The starting design is an 85-residue helical minibinder set against the cytochrome c oxidase copper chaperone from Basidiomycota.

Target: MGWLWTSTSRDSDSDRGSISSSDSATASIEKANKFVTPLNPQGIKPCCACPETKKPRDDCFLRNGPPEPGSRAEQACQELIAQHRQCMANLGFTI

Starting design: QSIFDLLAMLVRKYGVNASVRELRRFFEEYSSFNELFDRFSRRYGVSESVKQRLQMPFLLVFFADGEDEEDVERFMRILRMYLNR

Structure prediction before any mutation:
Amino acid sequence: MGWLWTSTSRDSDSDRGSISSSDSATASIEKANKFVTPLNPQGIKPCCACPETKKPRDDCFLRNGPPEPGSRAEQACQELIAQHRQCMANLGFTI
Amino acid sequence: QSIFDLLAMLVRKYGVNASVRELRRFFEEYSSFNELFDRFSRRYGVSESVKQRLQMPFLLVFFADGEDEEDVERFMRILRMYLNR
């Protein structure tokens, strides 16, 4: 069901299985529990974890360019990258 | 144009010939980023220097919120910056 492998813009509002995804989204959180771990007992999805560190990191990349190794962008964004990496590591996500 | 189209173009820039379909399969199959990236690197014989360059692009795609159009658009802009280097 994820957009990753279907990534067609055509399904932005199709009623594909959406009936099953409406209020049952909370029940589906338990079914999508591949992210539930001792460090992440609520099963927070990696995309949505640590927003307070993710957003500043991403904004830094947009201002300074891609953080390629040894680049000015990597140096400029280094602290923000480390802060987000640490926050994600606290949930068990190695980045 | 999708985020996987951009990622496929980027890996091709570094000499890695992986199709969009193959990339999607890797991202679907693995729930651990390290396992995904290690398996991809072994499959395509990715050198250590190329791994260092591709790690962040793969992380951005792996952790993108595919249900949030704003987040997807932001990551696509960042990927285009990689392509323009």
């Amino acid at each position: 069901m994820g957009w990753l492998w279907t990534s067609t813009s055509r399904d932005s509002d199709s009623d594909r299985g959406s009936i099953s995804s409406s209020d049952s989204a909370t029940a589906s959180i338990e079914k999508a529990n591949k992210f539930v771990t001792p460090l992440n007992p609520q099963g927070i999805k990696p995309c949505c974890a640590c927003p307070e560190t993710k957003k500043p990191r991403d904004d830094c990349f947009l201002r300074n360019g891609p953080p390629e190794p040894g680049s000015r962008a990597e140096q400029a964004c280094q602290e923000l990258i480390a802060q987000h990496r640490q926050c994600m590591a606290n949930l068990g996500f190695t980045i | 144009q999708s985020i996987f189209d951009l990622l496929a173009m980027l890996v091709r820039k570094y000499g890695v010939n992986a199709s969009v379909r193959e990339l999607r399969r890797f991202f679907e199959e693995y729930s651990s980023f390290n396992e995904l990236f290690d398996r991809f690197s072994r499959r395509y014989g990715v050198s250590e220097s190329v791994k260092q360059r591709l790690q962040m692009p793969f992380l951005l795609v792996f952790f993108a919120d595919g249900e949030d159009e704003e987040d997807v658009e932001r990551f696509m802009r960042i990927l285009r910056m990689y392509l323009n280097r």

Binder helix 5 lies along the target helix bearing Lys54, Asp58, Phe61 and Leu62 and reaches the Gly65–Glu68 loop. From binder helix 4, Arg53 pairs with target Glu68, Met56 meets target Phe61, and Leu59 and Phe63 rest near the target's C-terminus. Binder helices 1 and 2 touch the target's N-terminal segment.

All structures and effects described here come from computation, not experiment. Each round is compared with the baseline, the best design up to that point.

## Round 1: M81Y

Mutant: M81Y; predicted classification: affinity-reducing. In the baseline, binder Met81 fits against target Leu62, Gly65 and Pro66, where the helix gives way to a loop. The variant cannot be placed reliably, so its contacts are unknown, but a rigid ring may suit this corner less well than flexible methionine.

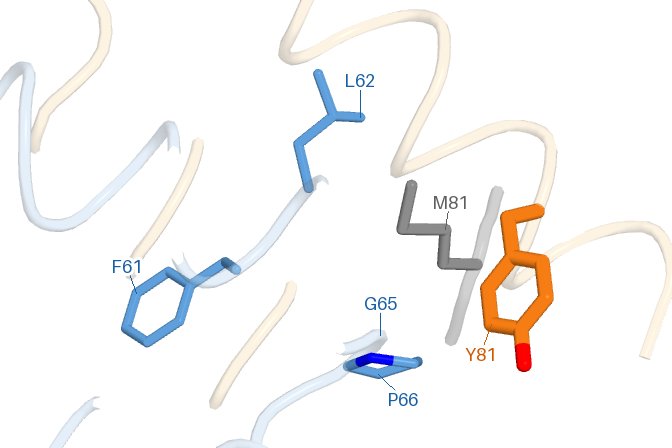
M81Y, with the old side chain in gray, the new one in orange, and target Phe61, Leu62, Gly65 and Pro66 in blue. Here and below, any dashes link polar atoms that lie close in one sampled model; some don't hold up in repeat predictions, and the text doesn't count them.

## Round 2: E28V/R74W

The computed reading of E28V/R74W is a probable loss in affinity. Binder Glu28 has no steady partner, while Arg74 lies against target Asp58 and Leu62. Tryptophan removes a positive charge beside an acidic residue, but with two changes and no dependable pose, the cause remains open.

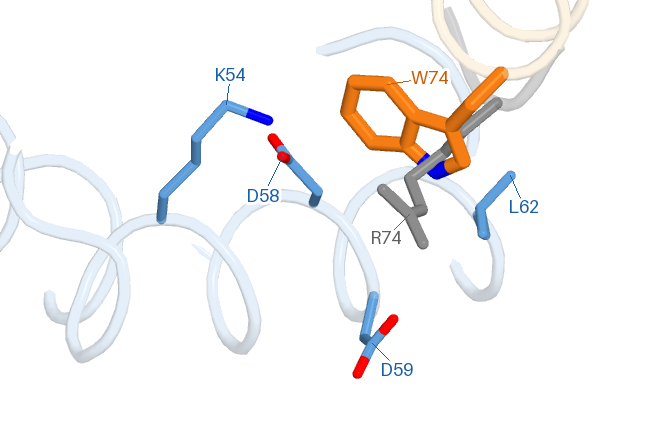
R74W with target Lys54, Asp58, Asp59 and Leu62.

## Round 3: I3S/R53N

The I3S/R53N variant is predicted to bind the target worse. Binder Ile3 contacts target Trp3, and Arg53 forms a salt bridge with target Glu68. The variant's placement is uncertain, and losing either the hydrophobic contact or the charge pair could be responsible.

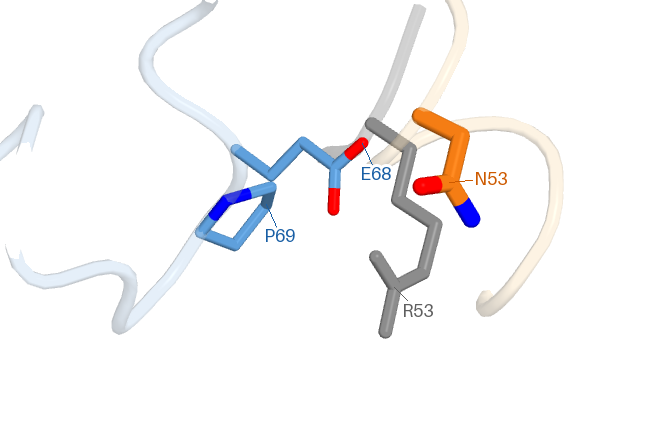
R53N with target Glu68 and Pro69.

## Round 4: Y82L

Y82L is classified as affinity-reducing in the prediction. Binder Tyr82 spans target Pro66, Pro67 and Glu68, and no reliable pose emerges with leucine. Aromatic rings stack well on proline, an interaction that the smaller, branched side chain probably cannot reproduce.

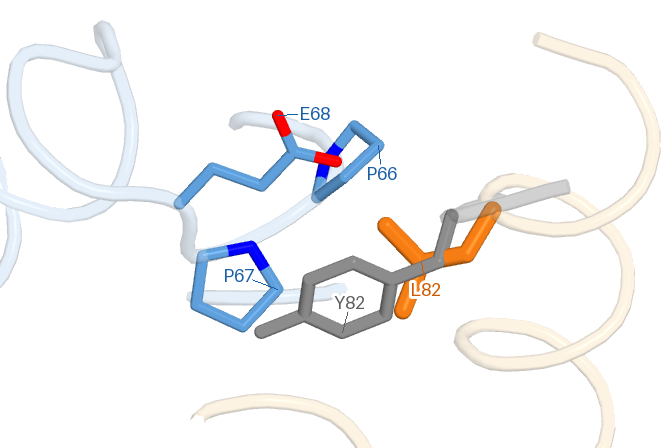
Y82L with target Pro66, Pro67 and Glu68.

## Round 5: E67G

For E67G, the modelling suggests no real difference in affinity. Glu67, in a binder loop, has no steady target contact. With glycine the pose shifts and the residue grazes target Cys47, apparently to little effect. The starting design remains the baseline.

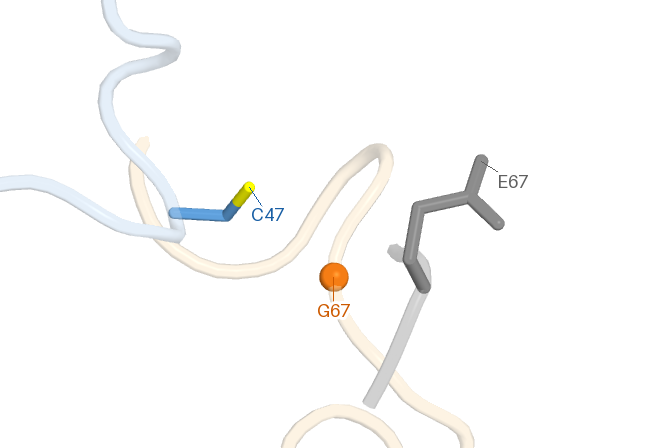
E67G near target Cys47, with the old binder laid onto the new pose.

## Round 6: M56I/M81L

The M56I/M81L variant is expected to bind less well. Binder Met56 rests on target Phe61, and Met81 on target Leu62, Gly65 and Pro66. Both replacements are hydrophobic, yet the variant has no trustworthy pose, suggesting that shape matters at one or both positions.

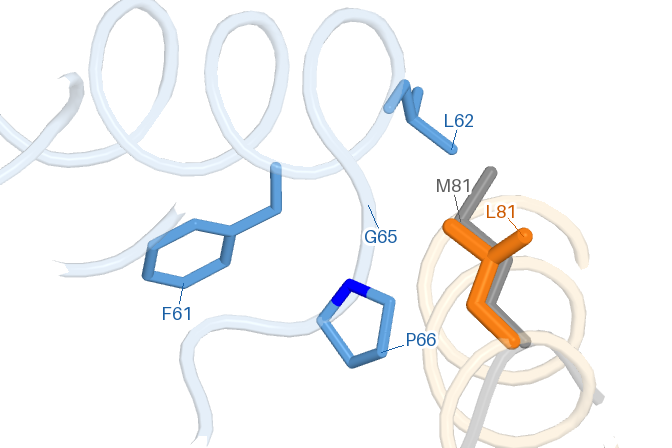
M81L with target Phe61, Leu62, Gly65 and Pro66, the variant laid onto the earlier design's pose.

## Round 7: Y82F

Mutant: Y82F; predicted classification: affinity-reducing. Phenylalanine keeps the ring that covers target Pro66 to Glu68 and lacks only the hydroxyl, but the complex is no longer modelled with confidence. Binder Tyr82 shows no hydrogen bond to the target, so the contacts do not explain the loss.

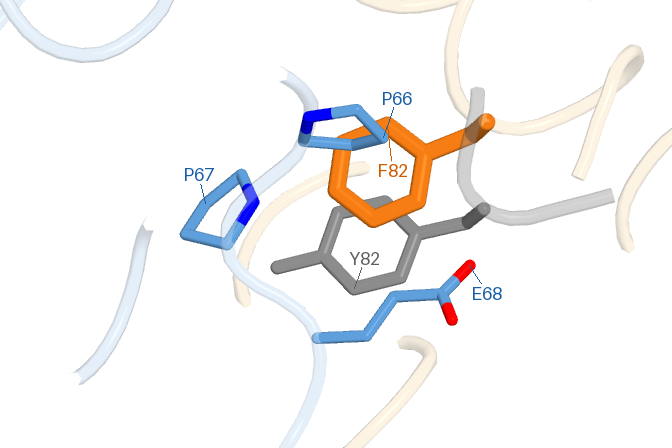
Y82F with target Pro66, Pro67 and Glu68.

## Round 8: F63E/R85Q

The computed reading of F63E/R85Q is a large gain in affinity, and the variant becomes the baseline. Binder Phe63 sits among target Pro46, Met88, Phe93 and Ile95. Glu63 instead forms a salt bridge with target Arg57, a hydrogen bond to His84 and a backbone hydrogen bond with Lys54. Binder Gln85 stays against target Pro66 but loses arginine's hydrogen bond to that backbone. Elsewhere, binder Phe27, Glu28 and Tyr30 gain backbone hydrogen bonds with target Lys34.

The new polar network at position 63 is a plausible source of the gain, although neither change is tested alone.

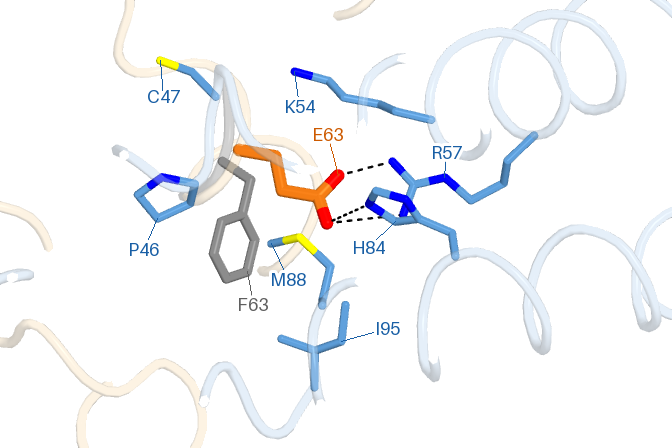
F63E with target Pro46, Lys54, Arg57, His84, Met88 and Ile95.

## Round 9: E28K/F62D/Y82F

The E28K/F62D/Y82F variant is predicted to bind far worse. Binder Lys28 only brushes target Lys34, and the backbone hydrogen bonds from positions 27 and 28 disappear. Where binder Phe62 leans on target Pro46, Asp62 scarcely reaches Pro46 and Cys47. Binder Phe82 keeps tyrosine's contacts, though this change is unfavorable alone in round 7. All three may contribute.

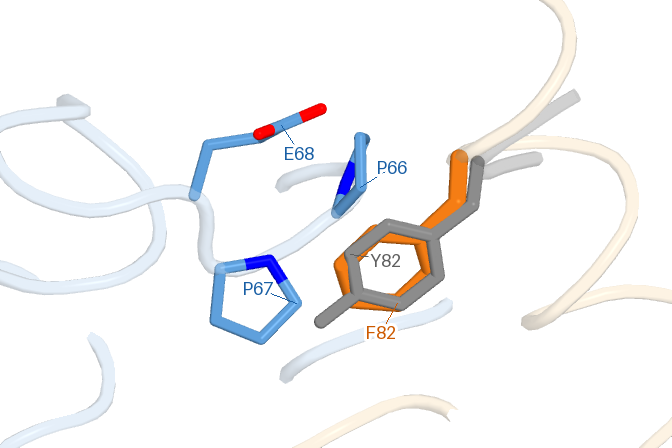
Y82F beside target Pro66, Pro67 and Glu68.

## Round 10: L59R/Q85Y

L59R/Q85Y is classified as strongly affinity-reducing in the prediction. Binder Arg59 keeps leucine's contact with target Ile95 and adds a hydrogen bond to its backbone, but brings a positive charge near target Arg85. Binder Tyr85 touches target Glu68 as well as Pro66. Repulsion at position 59 or bulk at position 85 may outweigh the added contacts.

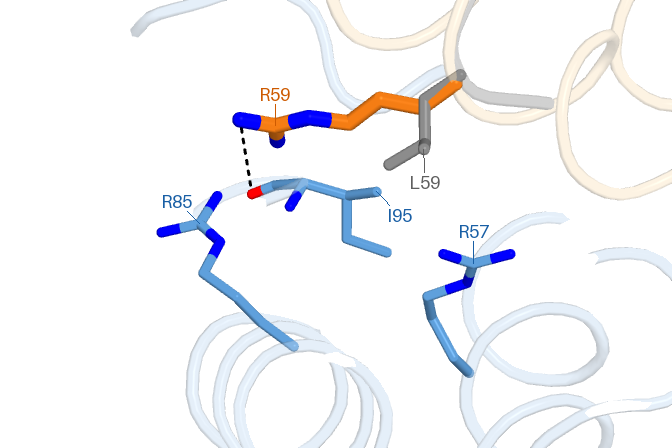
L59R with target Arg57, Arg85 and Ile95.

## Round 11: E28Q/M56Q

For E28Q/M56Q, the modelling points to a loss in affinity. Binder Gln28 retains the backbone hydrogen bond with target Lys34. Binder Met56 touches target Phe61 and Ile81 in this baseline, whereas Gln56 keeps only Phe61. A polar amide at this hydrophobic site is a plausible cost, though the charge removed at position 28 may also matter.

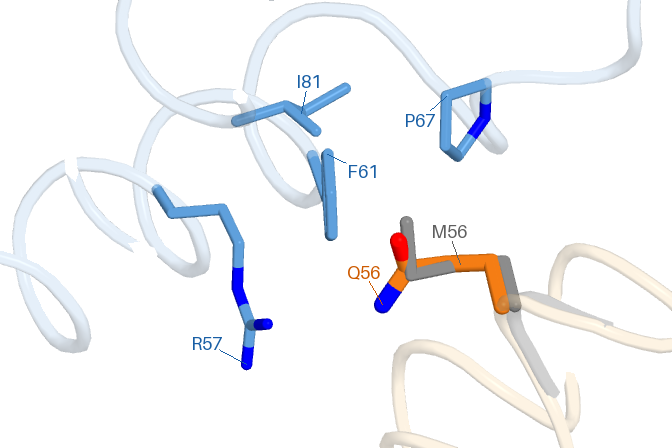
M56Q with target Arg57, Phe61, Pro67 and Ile81.

## Round 12: Q55R

The Q55R variant is predicted to bind better and is carried forward as the baseline. Binder Gln55 has no steady partner, and Arg55 comes close to target Arg85. Such like charges would normally repel, so the contacts leave this gain unexplained.

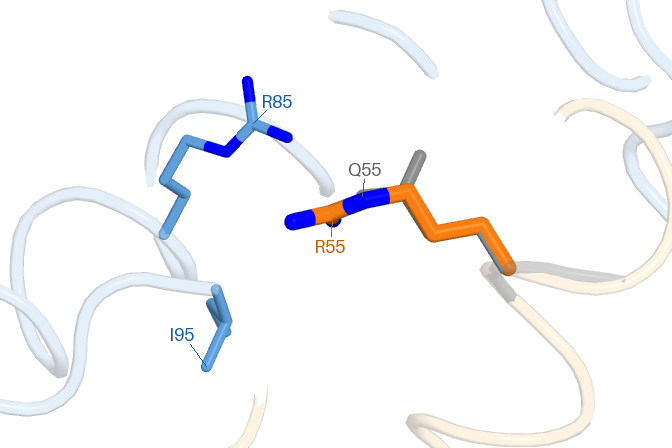
Q55R with target Arg85 and Ile95, the old binder laid onto the new pose.

## Round 13: N34D

Mutant: N34D; predicted classification: affinity-reducing. Binder Asn34 hydrogen-bonds to the backbone of target Thr94, while Asp34 touches that residue without the bond. The side chains are similar in size, so the likely cost is the loss of the amide as a hydrogen-bond donor.

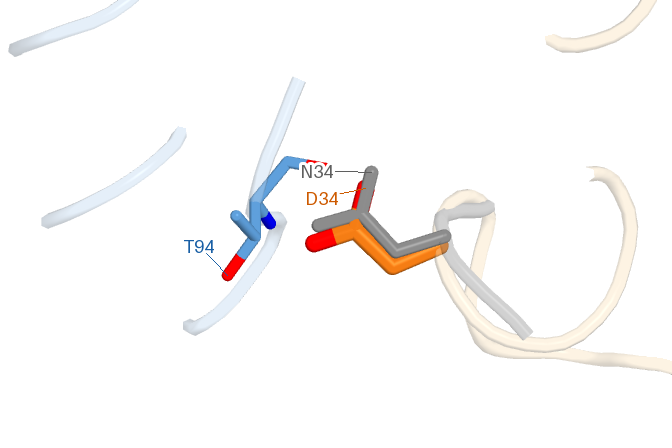
N34D with target Thr94.

## Round 14: E63K

The computed reading of E63K is a large loss in affinity. Binder Glu63 engages target Arg57 and His84, and reversing its charge leaves no credible pose. Lysine would probably be repelled by Arg57, which supports the importance of an acid here.

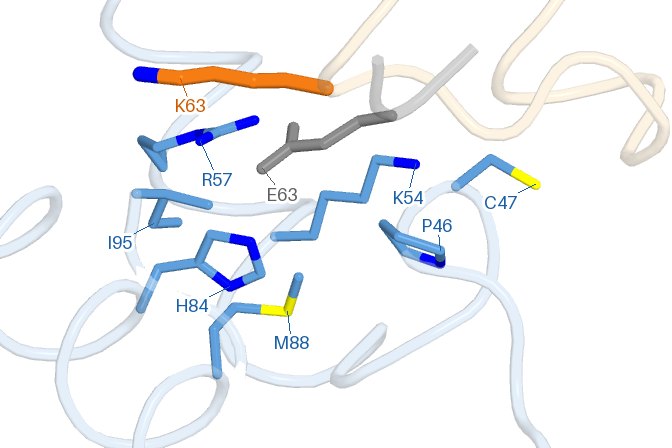
E63K with target Pro46, Lys54, Arg57, His84, Met88 and Ile95.

## Round 15: L60W/E67F

The L60W/E67F variant is expected to bind far worse. Binder Leu60 lightly contacts target Arg57, Asp58 and Phe61, while Trp60 presses against Phe61 and Pro67. Position 67 still has no steady partner. Binder Arg53 loses contact with target Pro69, and binder Met81 with target Leu62, so the large indole may be displacing its neighbors, although its effect is not isolated.

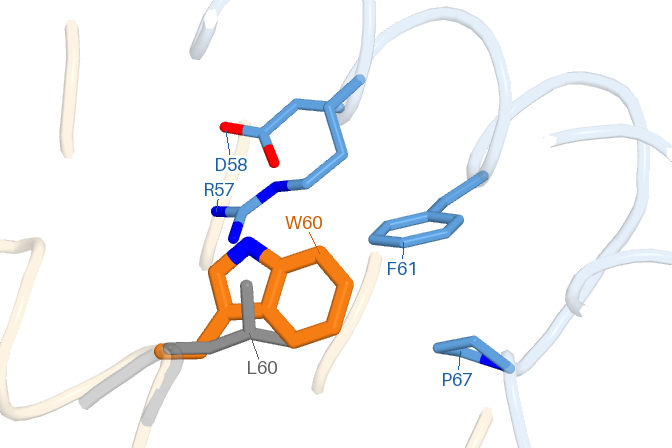
L60W with target Arg57, Asp58, Phe61 and Pro67.

## Round 16: N34Y/Y82E

N34Y/Y82E is classified as strongly affinity-reducing in the prediction. Binder Tyr34 loses the hydrogen bond to target Thr94 and hardly meets that residue. Binder Glu82 gives up contact with target Pro67 and places a negative charge beside target Glu68. Both changes plausibly hurt, in line with earlier single changes at these positions.

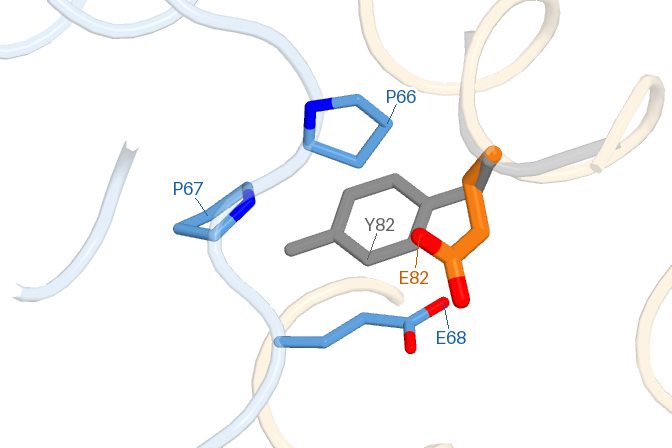
Y82E with target Pro66, Pro67 and Glu68.

## Round 17: E67F

For E67F alone, the modelling indicates a probable loss in affinity. Binder Phe67 lies against target Cys47, where glutamate has no steady contact. That added contact does not account for the loss, though the binder loop may accommodate a bulky ring poorly.

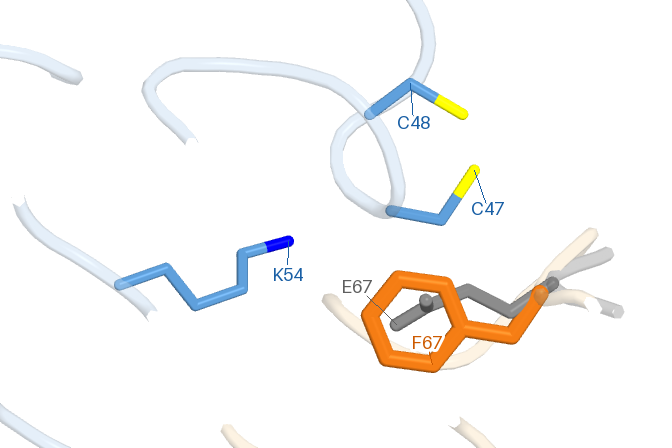
E67F with target Cys47, Cys48 and Lys54.

## Round 18: V11L/F62Y/E67G

The V11L/F62Y/E67G variant is predicted to bind better and becomes the baseline. Binder position 11 has no steady target contact before or after. Binder Tyr62 keeps target Pro46 and adds Phe93, Gly67 skims target Cys47, and Gln85 moves from target Pro66 to a hydrogen bond with Glu68. Broader aromatic packing may explain the gain, since E67G alone is neutral in an earlier background, but the contributions cannot be separated.

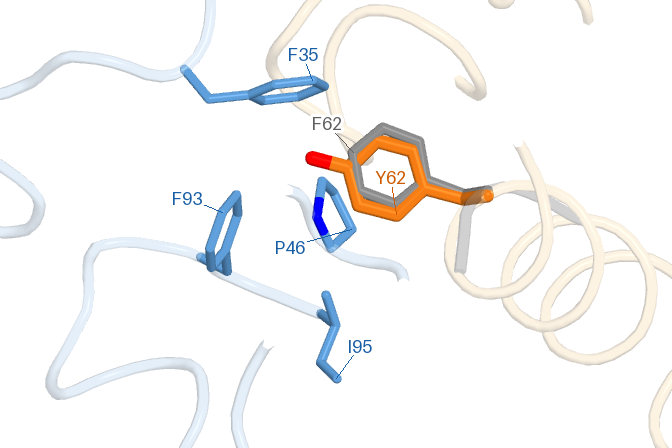
F62Y with target Phe35, Pro46, Phe93 and Ile95.

## The resulting design

The best design overall carries V11L/Q55R/F62Y/F63E/E67G/R85Q. Its interface is modelled with confidence, and it is predicted to bind far better than the start.

Final design: QSIFDLLAMLLRKYGVNASVRELRRFFEEYSSFNELFDRFSRRYGVSESVKQRLRMPFLLVYEADGGDEEDVERFMRILRMYLNQ

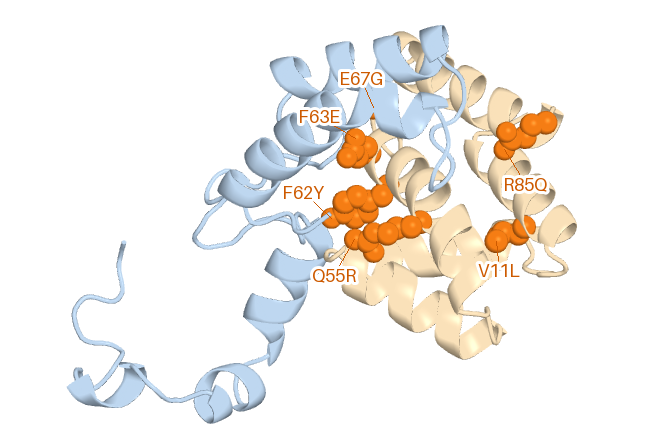
The final complex, with the target in pale blue, the binder in pale orange and side chains that differ from the start as orange spheres.

## What the target wants from a binder

The predictions favor an acid at binder position 63, facing target Arg57 and His84, and an amide at position 34 to bond with the backbone of target Thr94. They favor tyrosine at 82 over target Pro66 and Pro67, and methionine at 81 beside target Leu62. Arginine is preferred to glutamine at 55, perhaps because of the hydrogen bond to the backbone of target Ile95 seen in the final model.

With less direct support, the best-ranked design keeps hydrophobic Met56, Leu60 and Ile78 on target Phe61, Leu59 on target Ile95, an aromatic ring at 62 against target Pro46 and Phe93, and Arg53 paired with target Glu68.

The predictions disfavor lysine at binder position 63, aspartate at 34, tyrosine at 81, phenylalanine at 67 and every tested replacement of Tyr82. Polar replacements at 56, 59 and 62 and tryptophan at 60 also appear best avoided, although each is tested only alongside other changes.